# Stepwise swaps in an antibody Fv against argininosuccinate lyase

The target is bacterial argininosuccinate lyase.

Target sequence: MKTLISAALVLGALAVHSPAQAEDLEFLLYNDSSSDLVEFNISPASSGDWENDLLEGGYLAPGYEIGVDIADGLTTCIYDIRGIFADGSEAEDFGLNLCDLGEYTFTD

Starting Fv, with its heavy chain (HC) and light chain (LC) each numbered sequentially: VH: EVKLEESGGGLVQPGGSMKLSCVASRFTFSEYAMNWVRQSPEKGLEWVAQIHIEKYSYATHYAESVKGRFTISRDDSKSSVYLQMNNLRAEDTGIYYCTGQNFDNWGQGTLVTVSA VL: DIVMTQAAPSVPVTPGESVSISCRSSKSLGPFTIIIYVYWFLQRPGQSPQLLIYRVSNRASGVPDRFSGSGSGTAFTLRISRVEAEDVGVYYCMQIDGVTATFGAGTKLELK

The two are predicted to dock like this:
Amino acid sequence: MKTLISAALVLGALAVHSPAQAEDLEFLLYNDSSSDLVEFNISPASSGDWENDLLEGGYLAPGYEIGVDIADGLTTCIYDIRGIFADGSEAEDFGLNLCDLGEYTFTD
Amino acid sequence: EVKLEESGGGLVQPGGSMKLSCVASRFTFSEYAMNWVRQSPEKGLEWVAQIHIEKYSYATHYAESVKGRFTISRDDSKSSVYLQMNNLRAEDTGIYYCTGQNFDNWGQGTLVTVSA
Amino acid sequence: DIVMTQAAPSVPVTPGESVSISCRSSKSLGPFTIIIYVYWFLQRPGQSPQLLIYRVSNRASGVPDRFSGSGSGTAFTLRISRVEAEDVGVYYCMQIDGVTATFGAGTKLELK
């Protein structure tokens, strides 16, 4: 079973934002496990269903990262994620505050 | 300064085989995935293969155009990465570079010519 | 699969001018997407590719500050201010999708 580890917040831009407007959320997804990540899903924590696979049939190899953009128009910070790996394992993490995280890492 | 040196290229007939080598120095080779990238006038730069480190079980990945014909391997004790090329085709002609996982260091390249 | 398109095969330039080189990536629509992190390389005549810009806008070590990268979404630009004769060569954009690297076809910078 893959271990899920939340990475330290990456403090970023100083842009001024309108207080009432939803923003896209961005973070880096790292695969520090021993197996290819073959499916990655996100959903708002209030949703009962996973969104489509972000990798779109591709994969994220061990030792690599991708940037993830959440542009669903919601103001929530709280999301669930799921990773499915080529070795058949799954990892899920519920209730993540993606407004605070700059990156997320899958480990063995 | 990181240094990568490719060798083993030359002239080969279609259907033939050839093995390329790349020797690395001045960095911790065993901590980085290694890539082969080739270049031709017709297709420009084209990624060919990658081999990861021991931590990731030396996992290998190949471009679809070479899968089943090419085999990437490494020997960490010699700081070397290799590309065994079988059943070569004219479209495999090009300059072959090795480069690390960050693509920030490249060798000088070795020319492979597949011609009758 | 992600396709990297450099629409201009060549760009003529006079030394001292500024120039921009464009790269466009294919991208699926949706509220949850992969951010395209573009890399830029220069290949001078007879030389190996040299990394100039990584992750859209970060200059690689030793690269002069007259090179800058920008872009977001699917459209990316390399800008070269005050072009020098040594900047002649072919410029490639690239991105990594998992382990697979995909290069643009290249844009040749030529002196007029």

Every structure and binding outcome here is predicted rather than measured.

## Step 1: HC K55M and LC S28D

HC Lys55 forms a salt bridge with target Asp32, while LC Ser28 only grazes target Glu56. One would expect the variant with HC K55M and LC S28D to bind more weakly than the starting design, which remains the running best.

Neither new residue holds a steady contact. Losing the salt bridge is the likely cost, although this step does not separate the two swaps.

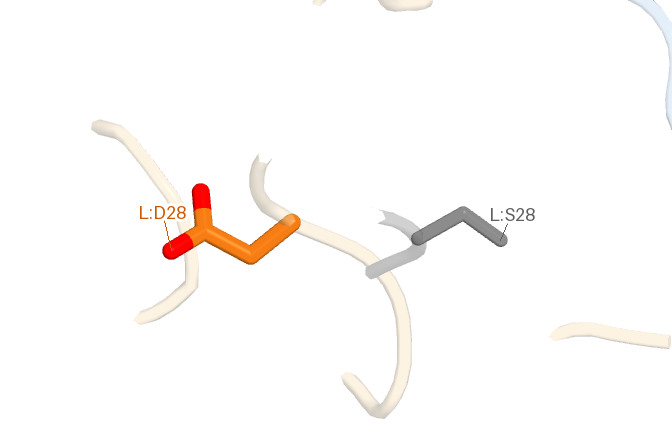
LC S28D, with the old binder laid onto the new pose: old side chain gray, new orange, and no target residue (otherwise blue) near enough to draw. Dashes in these pictures mark polar contacts in a single prediction; the text counts only contacts that most of the models share.

## Step 2: HC H52Y/Y56F

HC His52 rests against target Gly63 and Tyr64. HC Tyr56 hydrogen-bonds to target Asp32 and lies against Pro62 and Gly63. The prediction for H52Y/Y56F is that binding goes down, so the pair is dropped.

HC Tyr52 instead meets target Ala61 and Pro62. HC Phe56 adds contact with target Ser33 and Ser34 but lacks the hydroxyl that bonded to Asp32. That loss, or the larger ring at HC 52, may be responsible.

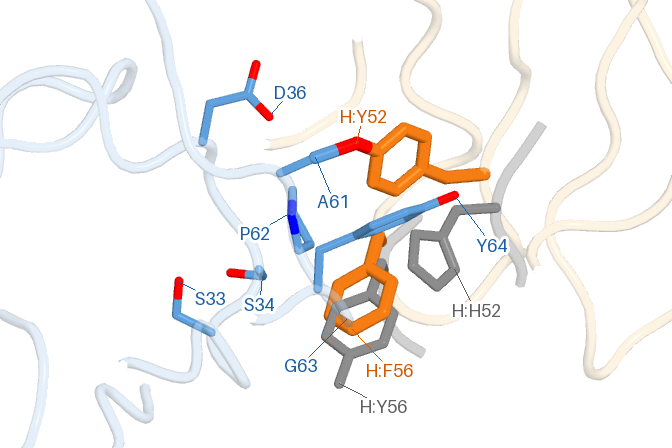
HC H52Y/Y56F with target Ser33, Ser34, Asp36 and Ala61 through Tyr64.

## Step 3: HC H52N

This swap replaces only the histidine lying against target Gly63 and Tyr64. With HC H52N in place, predicted binding is far stronger, and the variant becomes the running best.

HC Asn52 hydrogen-bonds to the backbone of target Pro62. Elsewhere, HC Gln101 gains a hydrogen bond to the target's Gly63 backbone, and HC His61 gains one to target Asp36. A compact amide plausibly suits this exposed backbone better than a ring and lets its neighbours settle.

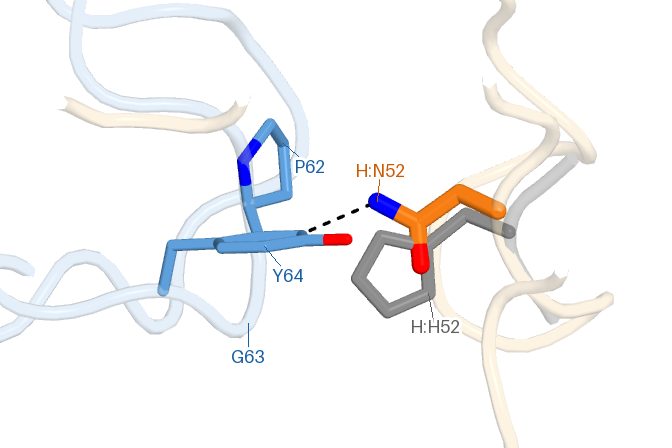
HC H52N beside target Pro62, Gly63 and Tyr64.

## Step 4: LC T33S

LC Thr33 shares a backbone-to-backbone hydrogen bond with target Asp69. In this binder, T33S is not expected to alter binding appreciably, and the running best stands.

LC Ser33 keeps the bond, which should not need threonine's methyl group. A backbone bond between LC Gly98 and target Ala61 disappears at no evident cost.

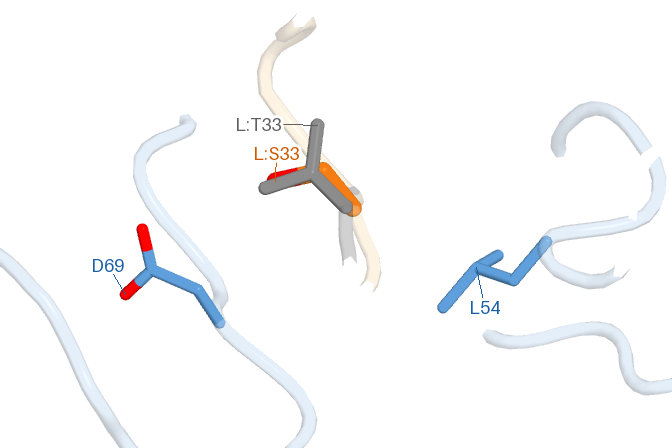
LC T33S with target Leu54 and Asp69.

## Step 5: HC E31D

HC Glu31 has no lasting contact with the target. One would expect the E31D variant to bind about as tightly as the running best, and it is not kept.

HC Asp31 also finds no partner, so shortening this acidic side chain probably leaves the interface undisturbed.

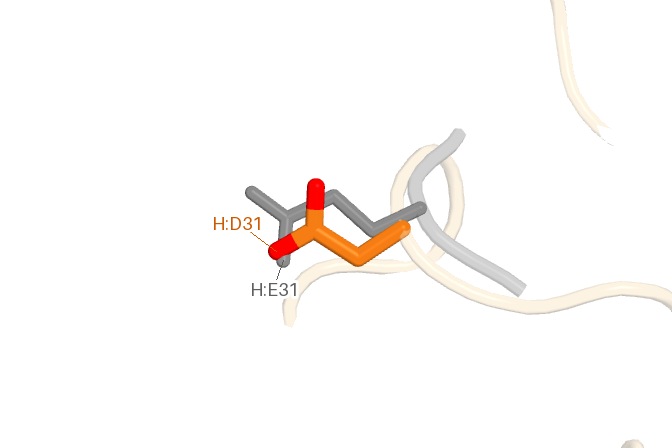
HC E31D, with no target residue close enough to draw.

## Step 6: HC A33L

HC Ala33 just brushes target Tyr64. The computed call for A33L is that binding falls, so alanine stays.

HC Leu33 presses against target Tyr64, but HC Gln50 and LC Val99 lose their packing on that ring, as does HC His61 on target Asp36. The extra bulk seems to displace more useful contacts than it supplies.

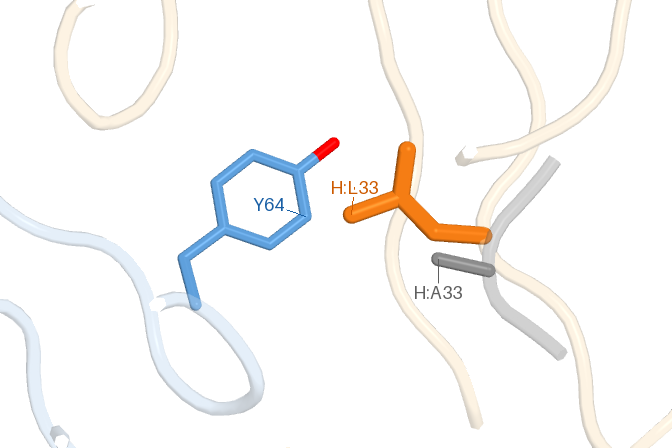
HC A33L beside target Tyr64.

## Step 7: LC Y37W

LC Tyr37 sits against target Leu28 and Gly67. With Y37W in place, modelled binding is stronger than for the running best, and the swap is carried forward.

LC Trp37 keeps both contacts and extends to target Glu65 and Ile66, while LC Arg55 now also packs against that glutamate. The broader indole probably covers these strands more fully, outweighing a few contacts lost elsewhere.

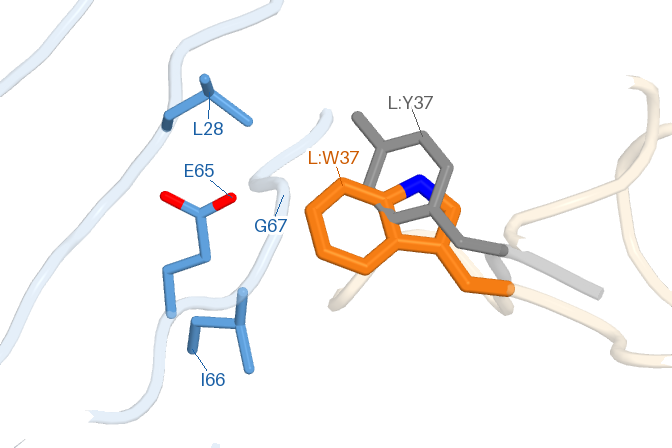
LC Y37W with target Leu28, Glu65, Ile66 and Gly67.

## Step 8: LC W37Y/G98L

LC Trp37 covers target Leu28 and Glu65 through Gly67, while LC Gly98 skims target Tyr59 and Tyr64. In this binder, W37Y/G98L is predicted to reduce binding sharply, and neither swap is kept.

LC Tyr37 retains only target Gly67. LC Leu98 reaches target Leu55, Gly58 through Leu60, and Ile66, but HC Gln101 loses its hold on target Gly63 and Tyr64. Removing the indole likely explains part of the drop, and leucine may also disturb the fit.

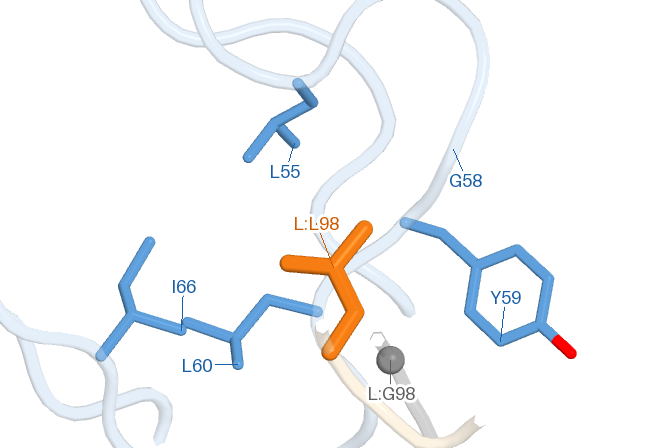
LC G98L among target Leu55, Gly58, Tyr59, Leu60 and Ile66.

## Step 9: LC F32Y/T33S

LC Phe32 nestles among target Ile42, Glu51, Leu54, Ile70, Asp72 and Tyr79, and LC Thr33 pairs with the backbone of target Asp69. One would expect the F32Y/T33S variant to bind more tightly, and it becomes the running best.

LC Tyr32 keeps those target neighbours except Tyr79 and adds a hydrogen bond to Asp72. LC Ser33 preserves the backbone pairing. Since T33S alone changes little in step 4, the gain probably comes from tyrosine, whose ring and hydroxyl suit a site both hydrophobic and acidic.

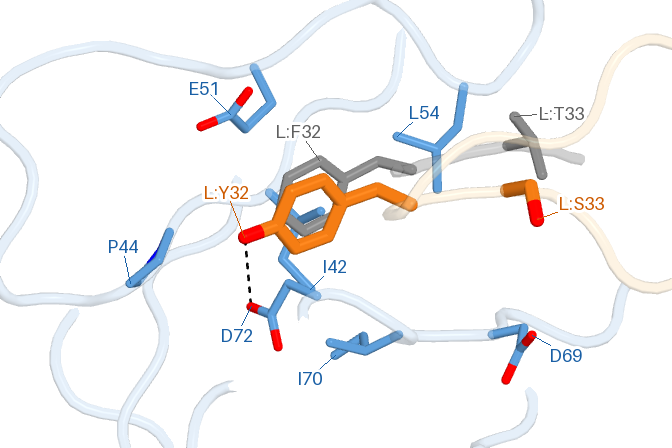
LC F32Y/T33S with target residues including Ile42, Glu51, Leu54, Asp69, Ile70 and Asp72.

## Step 10: LC S57T/G98L

LC Ser57 makes no steady contact, and LC Gly98 lightly touches target Tyr59, Leu60, Tyr64 and Ile66. For S57T/G98L, the prediction is weaker binding, so the running best holds.

LC Thr57 remains unengaged, while LC Leu98 meets target Leu55 and Gly58 through Leu60. Leucine is the likelier culprit, as it also features in step 8, but the contacts alone do not explain the loss.

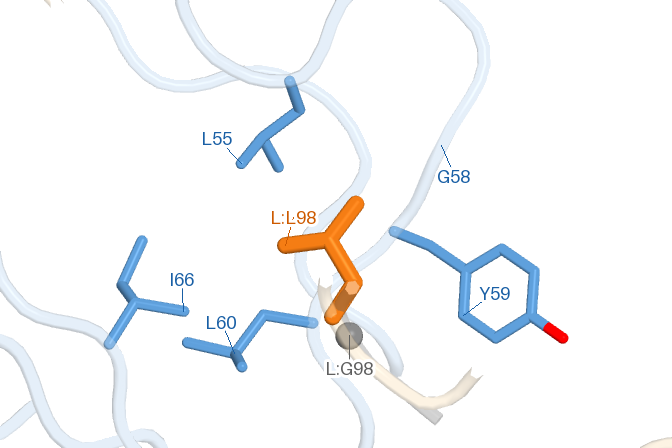
LC G98L with target Leu55, Gly58 through Leu60, and Ile66.

## Step 11: HC Y32R

HC Tyr32 has no stable partner on the target. With Y32R in place, predicted binding is about the same as for the running best, which keeps its tyrosine.

HC Arg32 forms no steady contact either. A positive charge apparently offers little without an acidic partner to pair with.

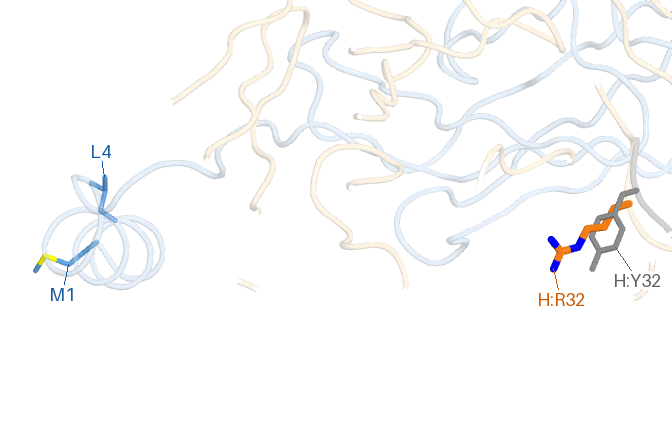
HC Y32R with target Met1 and Leu4.

## Step 12: LC G98N

LC Gly98 is only in glancing contact with target Tyr59, Leu60, Tyr64 and Ile66. In this binder, G98N leaves computed binding essentially unchanged and is not adopted.

LC Asn98 hydrogen-bonds to the target backbone at Tyr59 and Ala61 and rests against Tyr59 and Leu60. These gains may merely repay the cost of stripping water from the amide and giving up glycine's backbone freedom.

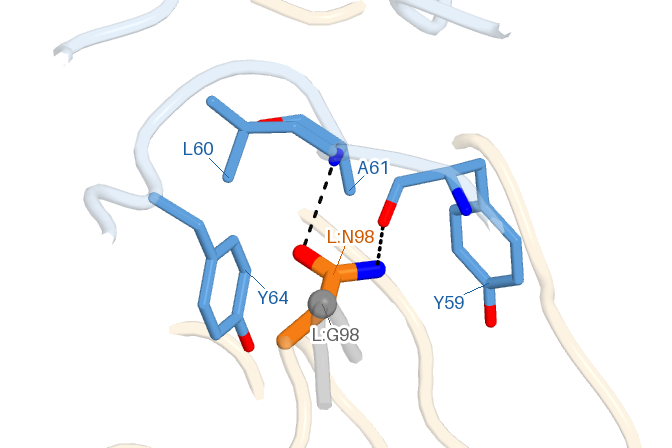
LC G98N with target Tyr59, Leu60, Ala61 and Tyr64.

## Step 13: LC I34M/R55W

LC Ile34 contacts target Leu54 and Ile66, and LC Arg55 forms a salt bridge with target Glu65. One would expect the I34M/R55W variant to bind far more weakly than the running best, so it is set aside.

LC Met34 keeps only target Ile66. LC Trp55 touches target Ser6 and Glu65 but cannot form a salt bridge. Poorer hydrophobic fit and the missing charge pair could both contribute.

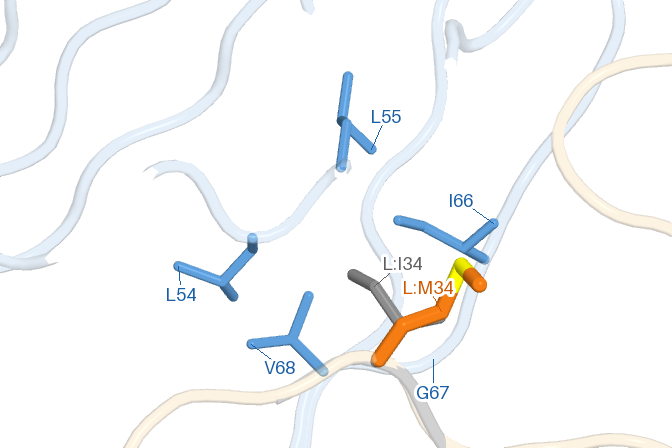
LC I34M with target Leu54, Leu55 and Ile66 through Val68.

## Step 14: LC I34S

Here only the isoleucine against target Leu54 and Ile66 changes. The computed call for LC I34S is a steep fall in binding, and the running best is retained.

The variant cannot be placed reliably on the target, so its contacts are unknown. A small polar serine presumably cannot replace isoleucine's hydrophobic bulk.

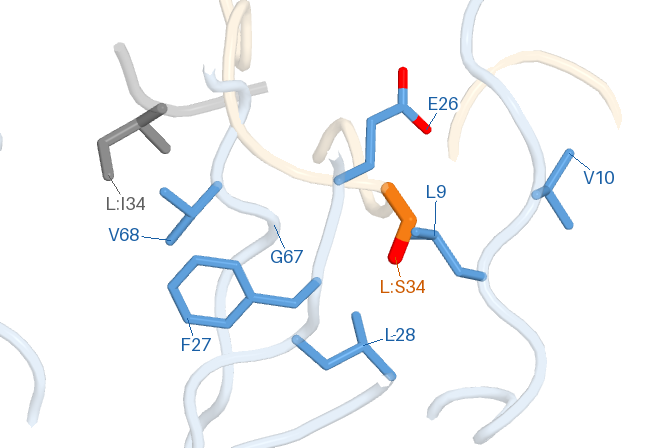
LC I34S laid onto the earlier design's pose, with target Leu9, Val10, Glu26 through Leu28, Gly67 and Val68.

## Step 15: HC N52T/Y56K

HC Asn52 bonds to the backbone of target Pro62, while HC Tyr56 bonds to target Asp32 and covers Pro62 and Gly63. With N52T/Y56K in place, predicted binding is far weaker than for the running best, and the pair is discarded.

HC Thr52 has no steady contact. HC Lys56 still touches target Pro62 and forms a salt bridge with Asp32, but HC Lys55 loses its own, and HC Gln101 lets go of target Gly63 and Tyr64. The pair seems to trade one salt bridge for another while dismantling nearby hydrogen bonds.

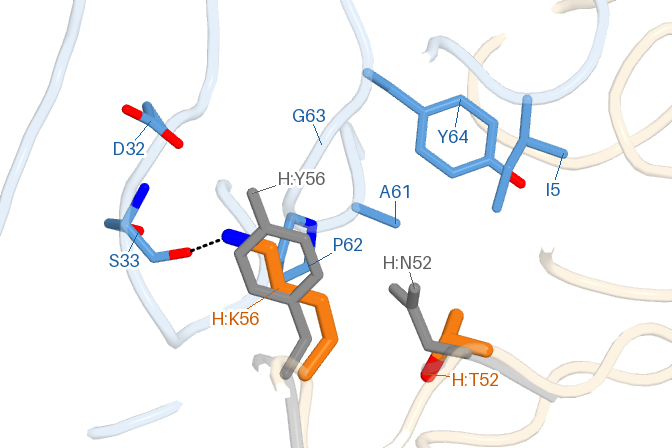
HC N52T/Y56K with target residues including Asp32, Ser33 and Ala61 through Tyr64.

## The final design

The overall best comes from step 9, carries HC H52N and LC F32Y/T33S/Y37W, and is predicted to bind far better than the start, with a confidently modelled interface.

Final sequence: VH: EVKLEESGGGLVQPGGSMKLSCVASRFTFSEYAMNWVRQSPEKGLEWVAQINIEKYSYATHYAESVKGRFTISRDDSKSSVYLQMNNLRAEDTGIYYCTGQNFDNWGQGTLVTVSA VL: DIVMTQAAPSVPVTPGESVSISCRSSKSLGPYSIIIWVYWFLQRPGQSPQLLIYRVSNRASGVPDRFSGSGSGTAFTLRISRVEAEDVGVYYCMQIDGVTATFGAGTKLELK

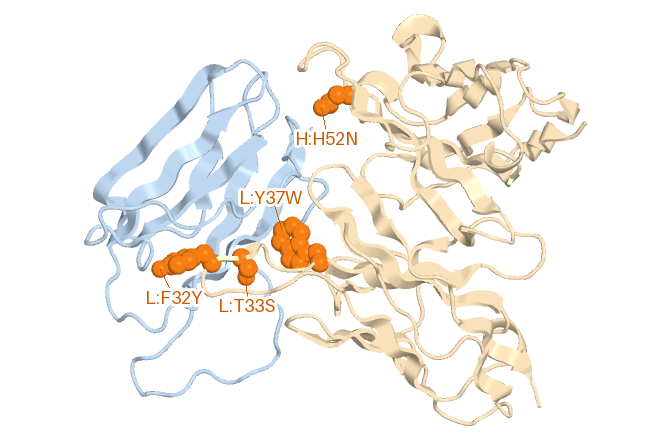
The final complex, target pale blue and binder pale orange, with side chains that differ from the start as orange spheres.

## What this target wants from a binder

The predictions favor an LC CDR1 that pairs with the target backbone, joining LC 31, 33 and 35 to target Ala71, Asp69 and Gly67. Along this loop they favor tyrosine at LC 32, hydrophobic isoleucine at LC 34 and broad tryptophan at LC 37, while LC 33 accepts serine or threonine.

Around target Pro62 through Tyr64, they favor a compact amide at HC 52 and a small residue at HC 33, with HC Gln50 and Gln101 supplying hydrogen bonds. HC Lys55 and Tyr56, facing target Asp32, and LC Arg55, facing target Glu65, look worth keeping, though none is swapped alone.

The predictions argue against leucine at HC 33 and probably LC 98, and against a small polar residue at LC 34. The swaps at HC 31 and 32, which lack steady contacts, make little difference. Judge any new contact together with what it displaces.